Target, a bacterial GIY-YIG domain-containing protein: MKSFYAYIMASKRNGTLYVGSTSDLIKRVWEHKNKVIPGFSARYNVHILVYYEVHETYIEAARREKRFKNWCRQWKLNLIEELNPEWRDLYEEICS

Starting nanobody, numbered sequentially rather than by an antibody scheme: QVQLQESGGGLVQPGGSLRLSCAASGRTDGTKIVGWFRQAPGKGREFVASILVKSGTTDYTDSVKGRFTISRDNAKNTMYLQMNNLKPEDTATYYCARPKPGYYSLYNPELAHWGQGTQVTVSS

Backbone model:
Amino acid sequence: MKSFYAYIMASKRNGTLYVGSTSDLIKRVWEHKNKVIPGFSARYNVHILVYYEVHETYIEAARREKRFKNWCRQWKLNLIEELNPEWRDLYEEICS
Amino acid sequence: QVQLQESGGGLVQPGGSLRLSCAASGRTDGTKIVGWFRQAPGKGREFVASILVKSGTTDYTDSVKGRFTISRDNAKNTMYLQMNNLKPEDTATYYCARPKPGYYSLYNPELAHWGQGTQVTVSS
């Protein structure tokens, strides 16, 4: 079964947030960490994976990305603070 | 230690309403998010709605926004999905879900505990 992801990256606790979706979360987060994705995420050094969701279809992951982009910042902070209050980088756990 | 039981499904005409319930029994401490998914025949499970346990922040897939309302009764460890203005495309088996211990979200089918599902059929 192929998985699809919606995710939130951060530059630091309560820092700049970046929302995306992908079919390969490990590769995409690596690309953010190594600044190979041009634009906003490289400019603001969004390198910590603070939240992700796994979806069964591309369409659902893309809808979640769009939903998160339409959220105000405080709603994204509520999600992060409630589910990952220490703002741990979840990258290690997805690579295991 | 936690069992999830859905109820409230049925056959309804377009424009009708149903209220789904999900009762959780056993220990629920440590649960931070709960939600509803659905699966139509021949398709994957898709996210419908979720609610954060502490803040009560809700989220919905676009196709149900404004028509469905997720809520919780903390005293009874029960979650509800009020479904109004039902359409034929809402026909599916509806599942309540919570993440397995140690996981952050309920959206990965392999990383979530699921109920057995309740059928909702919207047909004229």
């Amino acid at each position: 079964m192929k998985s699809f992801y919606a995710y939130i990256m951060a530059s630091k606790r309560n820092g700049t947030l970046y929302v995306g979706s992908t079919s390969d979360l490990i590769k995409r987060v690596w690309e953010h960490k190594n600044k190979v994705i041009p634009g906003f995420s490289a400019r603001y050094n969004v390198h910590i994976l603070v939240y992700y969701e796994v979806h069964e279809t591309y369409i659902e992951a893309a809808r979640r990305e769009k939903r998160f982009k339409n959220w105000c910042r405080q709603w994204k902070l509520n999600l992060i603070e409630e589910l990952n209050p220490e703002w741990r980088d979840l990258y290690e756990e997805i690579c295991s | 230690q936690v069992q999830l039981q859905e109820s409230g499904g049925g056959l309804v005409q377009p424009g009708g309403s149903l209220r789904l319930s999900c009762a959780a029994s056993g220990r629920t401490d440590g649960t931070k998010i709960v939600g509803w998914f659905r699966q139509a025949p021949g398709k994957g499970r898709e996210f419908v709605a979720s609610i954060l346990v502490k803040s009560g922040t809700t989220d919905y897939t676009d196709s149900v926004k404004g028509r469905f309302t997720i809520s919780r009764d903390n005293a009874k460890n029960t979650m509800y999905l009020q479904m109004n203005n039902l359409k034929p495309e809402d026909t599916a088996t509806y599942y309540c879900a919570r993440p397995k211990p140690g996981y952050y979200s309920l959206y990965n089918p392999e990383l979530a505990h699921w109920g057995q599902g309740t059928q909702v059929t919207v047909s004229s």

The site on the target combined helical residues (Arg64, Arg67, Trp75, Asn78, Leu79, Glu82, Leu83), a strand from Tyr51 to His55, and loop residues such as Trp71 and Arg88. The nanobody's CDR1 and CDR2 gathered around Glu82 and Leu83, while CDR3 extended to the strand. All structures and outcomes here, however believable, were computed rather than measured.

## Variant 1

Y107K and N108I replaced CDR3 residues: Tyr107 lay against the target's Glu53, His55 and Arg64, hydrogen-bonding to the last, and Asn108 touched target Val54. The modelled interface deteriorated, and no reliable pose emerged. Losing the ring and bringing a positive charge near Arg64 may have contributed.

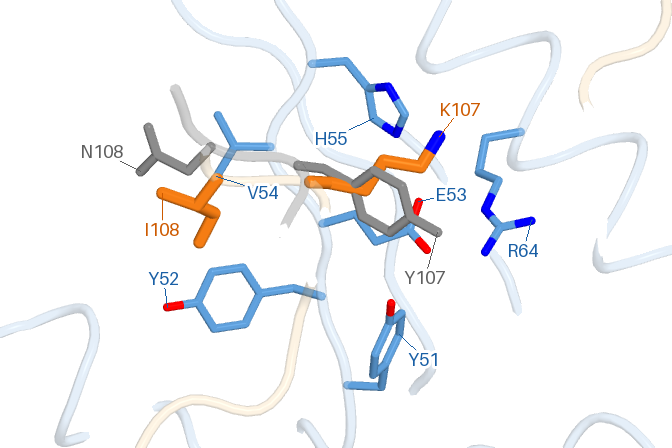
Y107K and N108I near Glu53, Val54, His55 and Arg64, with old side chains gray, new ones orange and target residues blue. Dashes in these pictures mark polar contacts in a single prediction; the description keeps to bonds found in a majority of the models.

## Variant 2

P109R replaced a CDR3 proline that only grazed the target's Glu56. Predicted binding was essentially unchanged, and the starting design remained the incumbent. The arginine formed a salt bridge with Glu56, perhaps too exposed to water to add much.

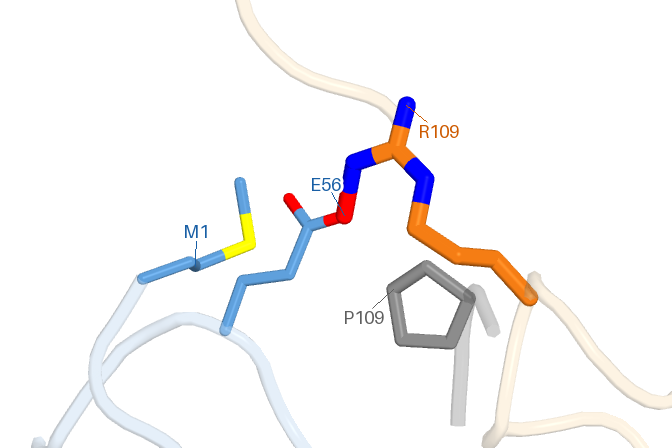
P109R near target Met1 and Glu56.

## Variant 3

I33M, L52I and Y104A changed three neighbours of the target's Leu83. Leu52 also touched target Asn78, Leu79 and Glu82, while Tyr104 met Asn84 and Leu90 and hydrogen-bonded to Arg88. The combination was predicted to diminish binding. Its placement was uncertain, possibly because the nonpolar cover over Leu83 was disturbed.

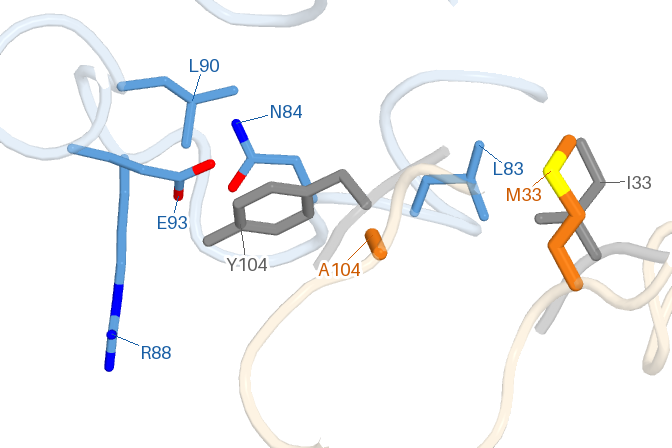
Y104A and I33M near target Leu83, Arg88 and Leu90.

## Variant 4

L52F and Y104L revisited two of those positions, and D59Y replaced a CDR2 aspartate that formed salt bridges with the target's Arg64 and Arg67 and touched Trp71. The modelled interface deteriorated, leaving no trustworthy pose. Tyrosine cannot supply the negative charge those arginines invite, though any of the edits could have been responsible.

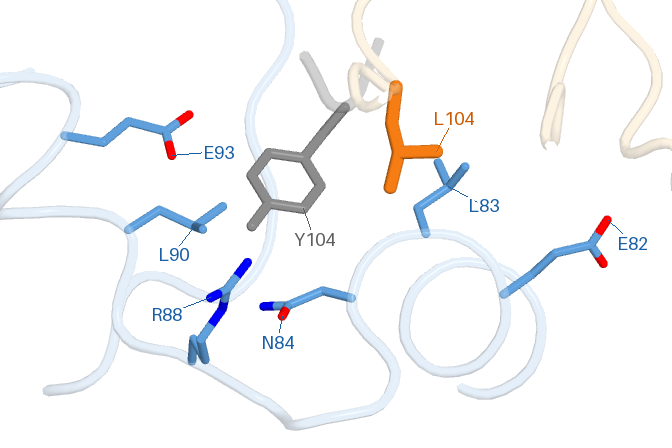
Y104L near target Leu83, Arg88 and Leu90, with the variant laid onto the earlier design's pose.

## Variant 5

Y104R alone replaced the tyrosine resting against the target's Leu83, Asn84, Arg88 and Leu90. The modelled interface improved greatly, making this the incumbent. Arg104 lay against target Tyr51 and Leu90, hydrogen-bonded to the Leu83 backbone and formed a salt bridge with Glu93. Arginine probably suited the spot because its long stem can cover nonpolar surface while its charged tip reaches polar partners. Elsewhere, binder Lys32 gained a hydrogen bond to the target's Glu82 backbone, framework Phe47 met target Arg67, and binder Ile33 left Leu83.

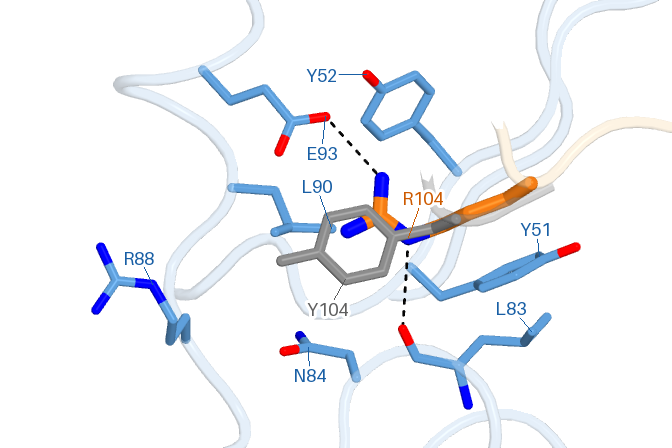
Y104R near target Tyr51, Leu83, Leu90 and Glu93.

## Variant 6

K32Y changed the CDR1 lysine that held the target's Glu82 backbone and touched Leu83; L52R changed the leucine against target Asn78, Leu79 and Glu82. Predicted binding diminished sharply, with no dependable pose. A charge pressed against Leu79 could be costly, as could losing the lysine's hydrogen bond.

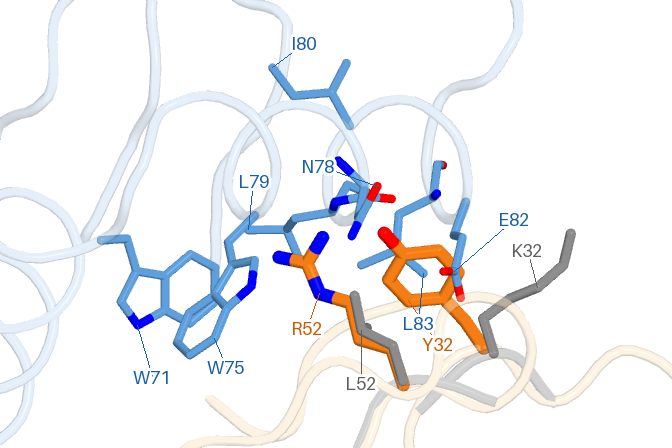
L52R and K32Y near target Leu79, Glu82 and Leu83, with the variant laid onto the earlier design's pose.

## Variant 7

N108S and P109R altered adjacent residues touching the target's Val54 and Glu56, respectively. The pair was predicted to boost binding, and both edits entered the incumbent. Ser108 kept the Val54 contact, and Arg109 lay against Glu56 with a new backbone hydrogen bond, although binder Arg104 lost touch with target Tyr51. The loop may have settled better along the strand. P109R had been neutral on the starting design, but that does not isolate the serine's contribution.

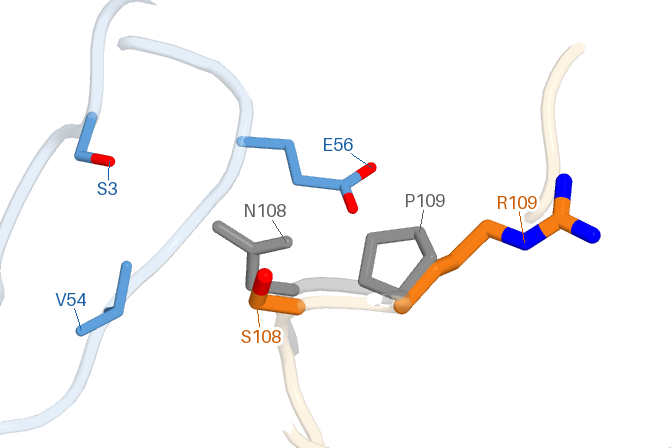
N108S and P109R near target Val54 and Glu56.

## Variant 8

L52F, S55G and T57V all fell in CDR2. Leu52 sat against the target's Leu79 and its neighbours, Ser55 hydrogen-bonded to target Glu82, and Thr57 touched Trp75 and hydrogen-bonded to Asn78. The modelled interface deteriorated severely, and the nanobody could not be placed reliably. Removing two hydroxyls while adding bulk probably spoiled the fit to this helix.

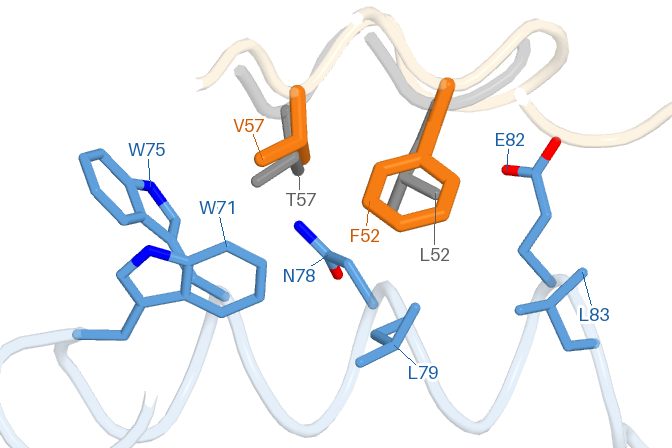
L52F and T57V near target Trp75, Asn78, Leu79 and Glu82.

## Variant 9

D29S, T58K and L111S changed peripheral residues: Asp29 had no lasting target contact, Thr58 brushed the target's Trp71 and Trp75, and Leu111 touched its Val54. The modelled interface improved, and all three edits were carried forward. Lys58 still only brushed the tryptophans, neither new serine made steady contact, and binder Ser105 lost its hold on target Glu53 and Val54. The contacts did not explain the gain.

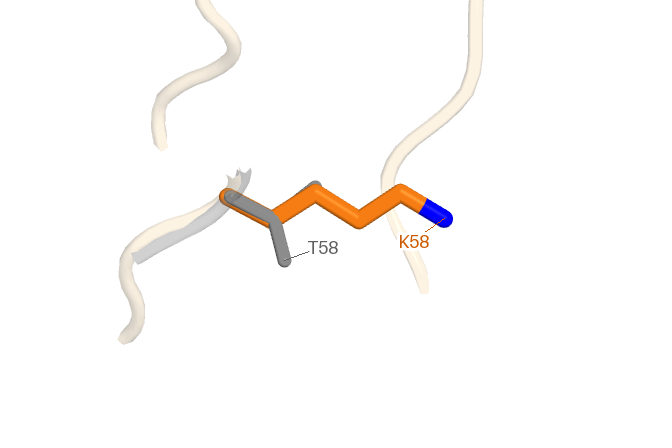
T58K, with no target residue close enough to be drawn.

## Variant 10

K32R replaced the lysine on the target's Glu82 and Leu83, and Y107N the tyrosine on its Glu53, His55 and Arg64. Together they were predicted to diminish binding greatly, so the incumbent stayed. Arg32 kept the Glu82 backbone bond but left Leu83. Asn107 hydrogen-bonded to the backbone of target Tyr52 and Val54, abandoning His55 and Arg64, and binder Arg104 lost its bond to target Leu83. The new bonds apparently could not compensate in the shifted pose.

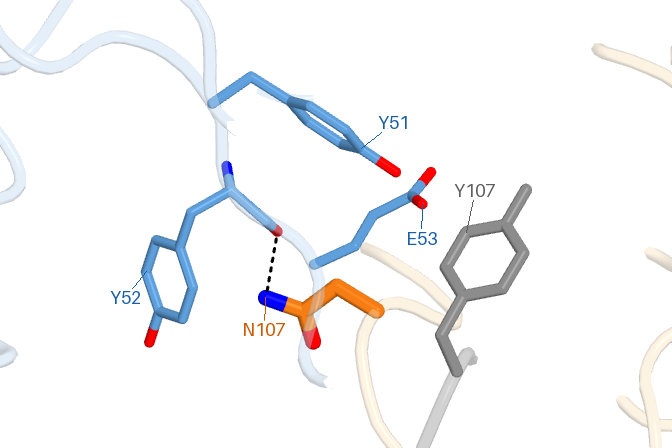
Y107N near target Tyr51, Tyr52 and Glu53, with the old binder laid onto the new pose.

## Variant 11

V53I enlarged a CDR2 valine at the fringe of the target's Glu82. The modelled interface held steady, and the edit was not kept. Isoleucine made equally faint contact, suggesting that the extra carbon found nothing to fill.

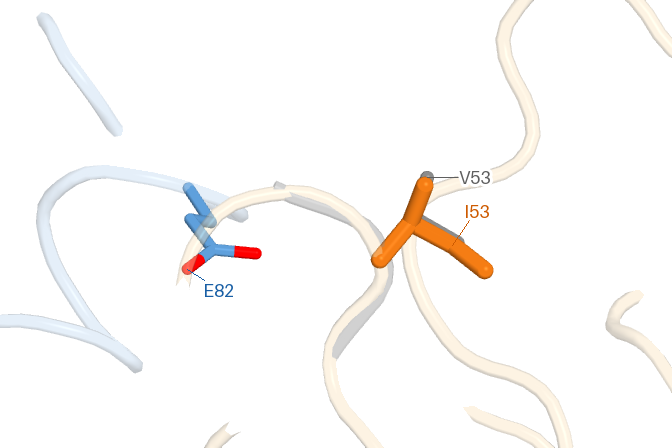
V53I beside target Glu82.

## Variant 12

V53I returned with S55R and R109E. Ser55 had hydrogen-bonded to the target's Glu82, and Arg109 had by now formed a salt bridge with its Glu56. The modelled interface deteriorated sharply. Arg55 spread across target Asn78, Glu81 and Glu82 but lost the serine's side-chain bond, while Glu109 set a negative charge beside Glu56. Since V53I alone was neutral, these two changes were the likelier causes.

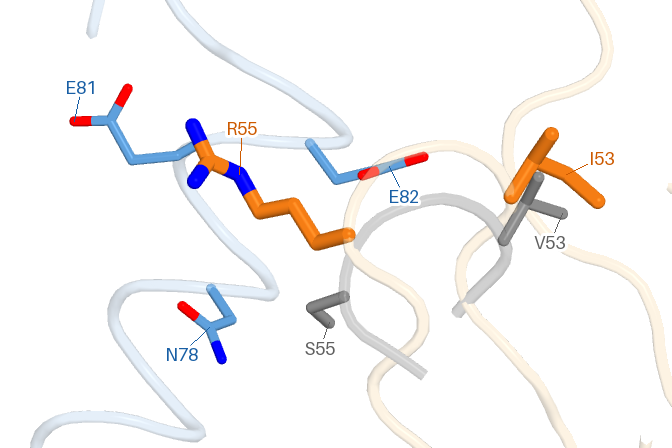
S55R and V53I near target Asn78, Glu81 and Glu82.

## Variant 13

R104Y restored tyrosine where arginine engaged the target's Leu83, Leu90 and Glu93, and Y107F removed the hydroxyl from the ring bonded to target Arg64. The pair was predicted to diminish binding substantially. Tyr104 touched only Leu83; Phe107 kept its packing but lost the hydrogen bond. The reversal at 104 could account for much of this, leaving the hydroxyl's own value unresolved.

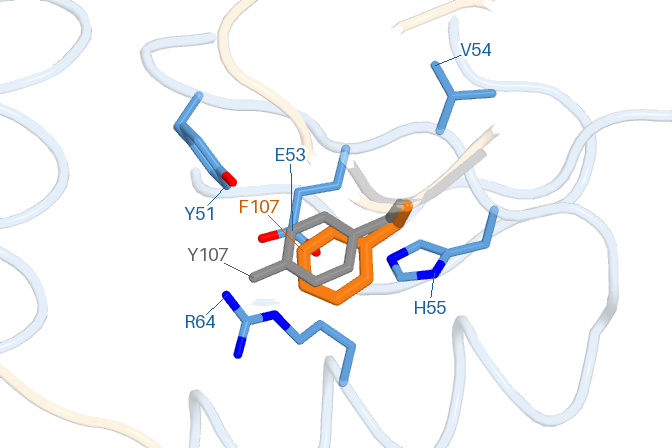
Y107F near target Glu53, His55 and Arg64.

## Variant 14

K32Y replaced the lysine bonded to the target's Glu82 backbone, and S108H the serine against its Val54 and Glu56. A large deterioration of the modelled interface followed. His108 kept the same neighbours, while Tyr32 stayed on target Leu83 but hydrogen-bonded to Tyr51 instead of Glu82. Binder Arg104 also lost its bond to the Leu83 backbone, so the loops' hold on the end of this helix may have loosened.

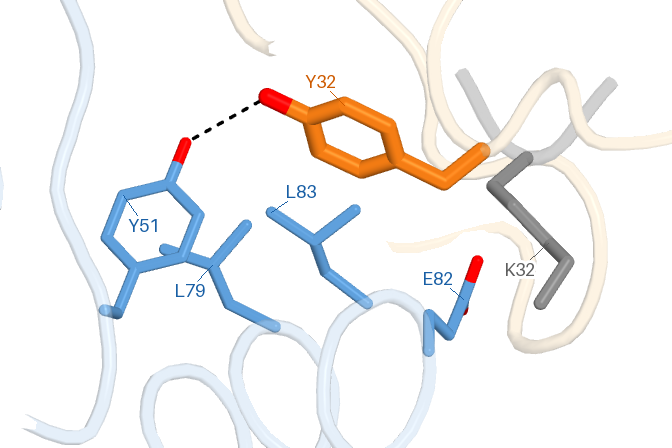
K32Y near target Tyr51, Glu82 and Leu83.

## Variant 15

Y107L alone replaced the ring spanning the target's Glu53, His55 and Arg64. This edit was predicted to diminish binding severely. Leu107 reached only His55, and binder Arg109 lost its backbone bond to target Glu56. Hydrophobicity alone seemed insufficient: leucine lacks both the flat face and the hydroxyl that linked the strand to Arg64.

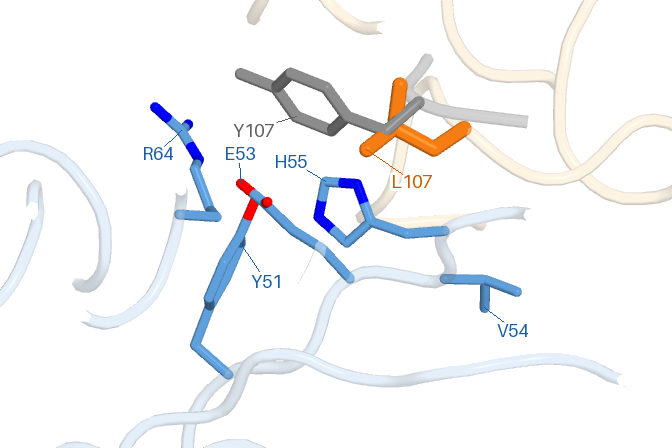
Y107L near target Glu53, His55 and Arg64.

## Variant 16

D59Q neutralized the aspartate paired with the target's Arg64 and Arg67, while R104Y replaced the arginine paired with its Glu93. The modelled interface deteriorated greatly and yielded no convincing pose. Giving up salt bridges in two separate patches was a plausible cause.

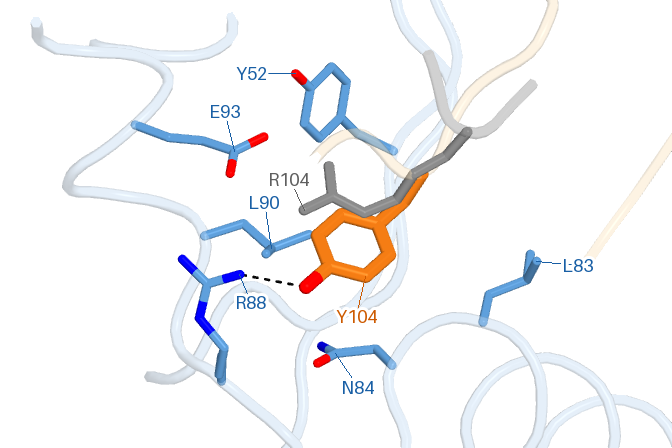
R104Y near target Leu83, Leu90 and Glu93.

## Variant 17

L52F, now on its own, enlarged the leucine against the target's Asn78, Leu79 and Glu82. Predicted binding diminished steeply, and the pose became unreliable. The rigid ring probably crowded the helix, which may also have hurt the earlier variants carrying it.

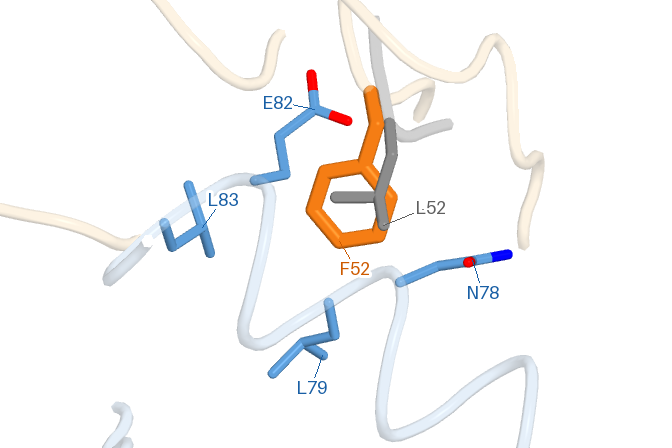
L52F near target Asn78, Leu79 and Glu82.

## Variant 18

K54Y joined R104Y and Y107F. Lys54 had rested against the target's Glu82, bonding to it through the backbone; Arg104 and Tyr107 had engaged target Glu93 and Arg64. Again the modelled interface deteriorated markedly, this time without a credible pose. The latter two edits had already been costly together, so the effect of K54Y remained unclear.

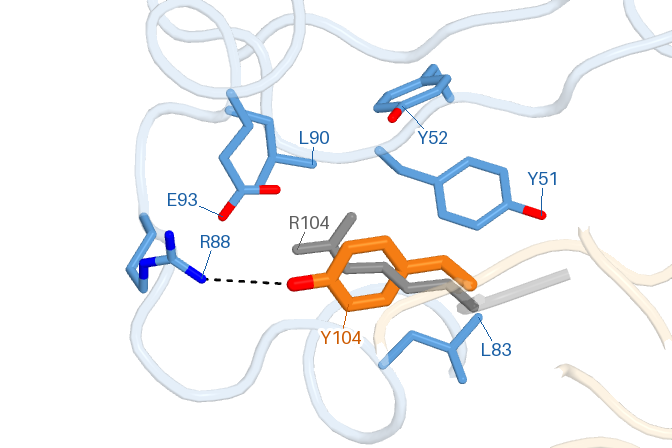
R104Y near target Tyr51, Leu83, Leu90 and Glu93.

## Variant 19

K32W and S55D changed two hydrogen-bond partners of the target's Glu82, and S105G a serine that skimmed the target strand. The variant was predicted to diminish binding heavily. Trp32 covered target Tyr51, Leu79, Glu82 and Leu83 without the lysine's hydrogen bond, Asp55 put like charge beside Glu82, and Gly105 made no steady contact. Binder Arg104 also lost its bond to the Leu83 backbone. Broader packing apparently could not offset the poorer polar match.

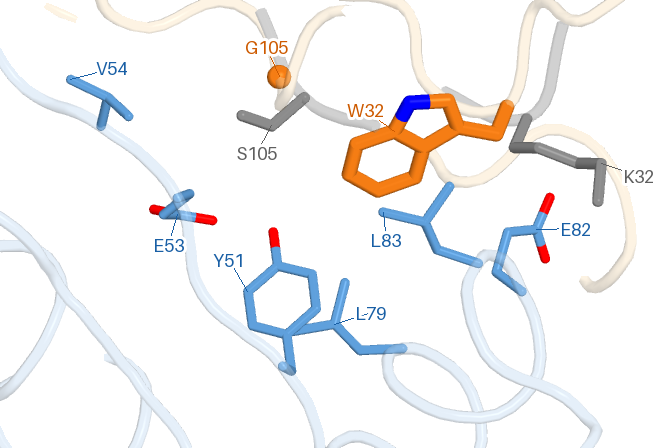
K32W and S105G near target Tyr51, Val54, Glu82 and Leu83.

## The resulting design

Variant 9 was the overall best, carrying D29S, T58K, Y104R, N108S, P109R and L111S. Its interface was modelled with confidence, and its predicted binding far exceeded that of the start.

Final sequence: QVQLQESGGGLVQPGGSLRLSCAASGRTSGTKIVGWFRQAPGKGREFVASILVKSGTKDYTDSVKGRFTISRDNAKNTMYLQMNNLKPEDTATYYCARPKPGYRSLYSRESAHWGQGTQVTVSS

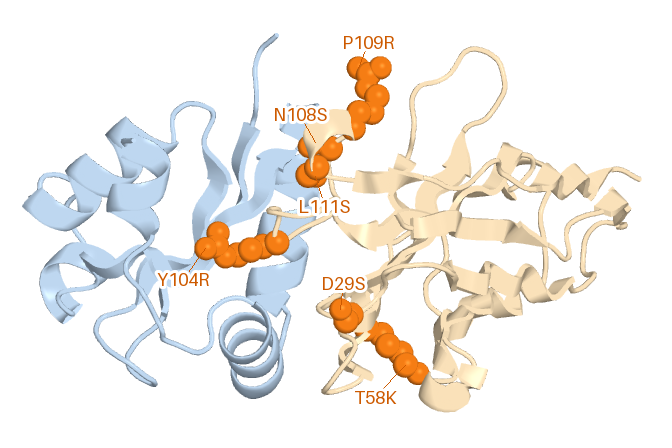
The whole final complex, with the target pale blue, the binder pale orange and side chains that differ from the start as orange spheres.

## What the target wants

The predictions favored three binder residues most clearly, each supported by a single-edit variant. Arginine at 104 reached the target's Leu83 backbone and Glu93, despite lying near Arg88. Tyrosine at 107 spanned target Glu53, His55 and Arg64, where leucine fell short. Leucine at 52 fitted against target Leu79, where phenylalanine appeared too bulky.

Evidence from combined edits was less direct. It favored keeping binder Lys32, Ser55 and Thr57 as hydrogen-bond partners for the target's Glu82 and Asn78, and binder Asp59 as the negative charge facing target Arg64 and Arg67. Binder Ser108 and Arg109 were favored as a pair along target Val54 and Glu56.

The models argued against aromatic residues at binder positions 32 and 52, acidic residues facing the target's Glu56 or Glu82, and trading established hydrogen bonds for extra bulk.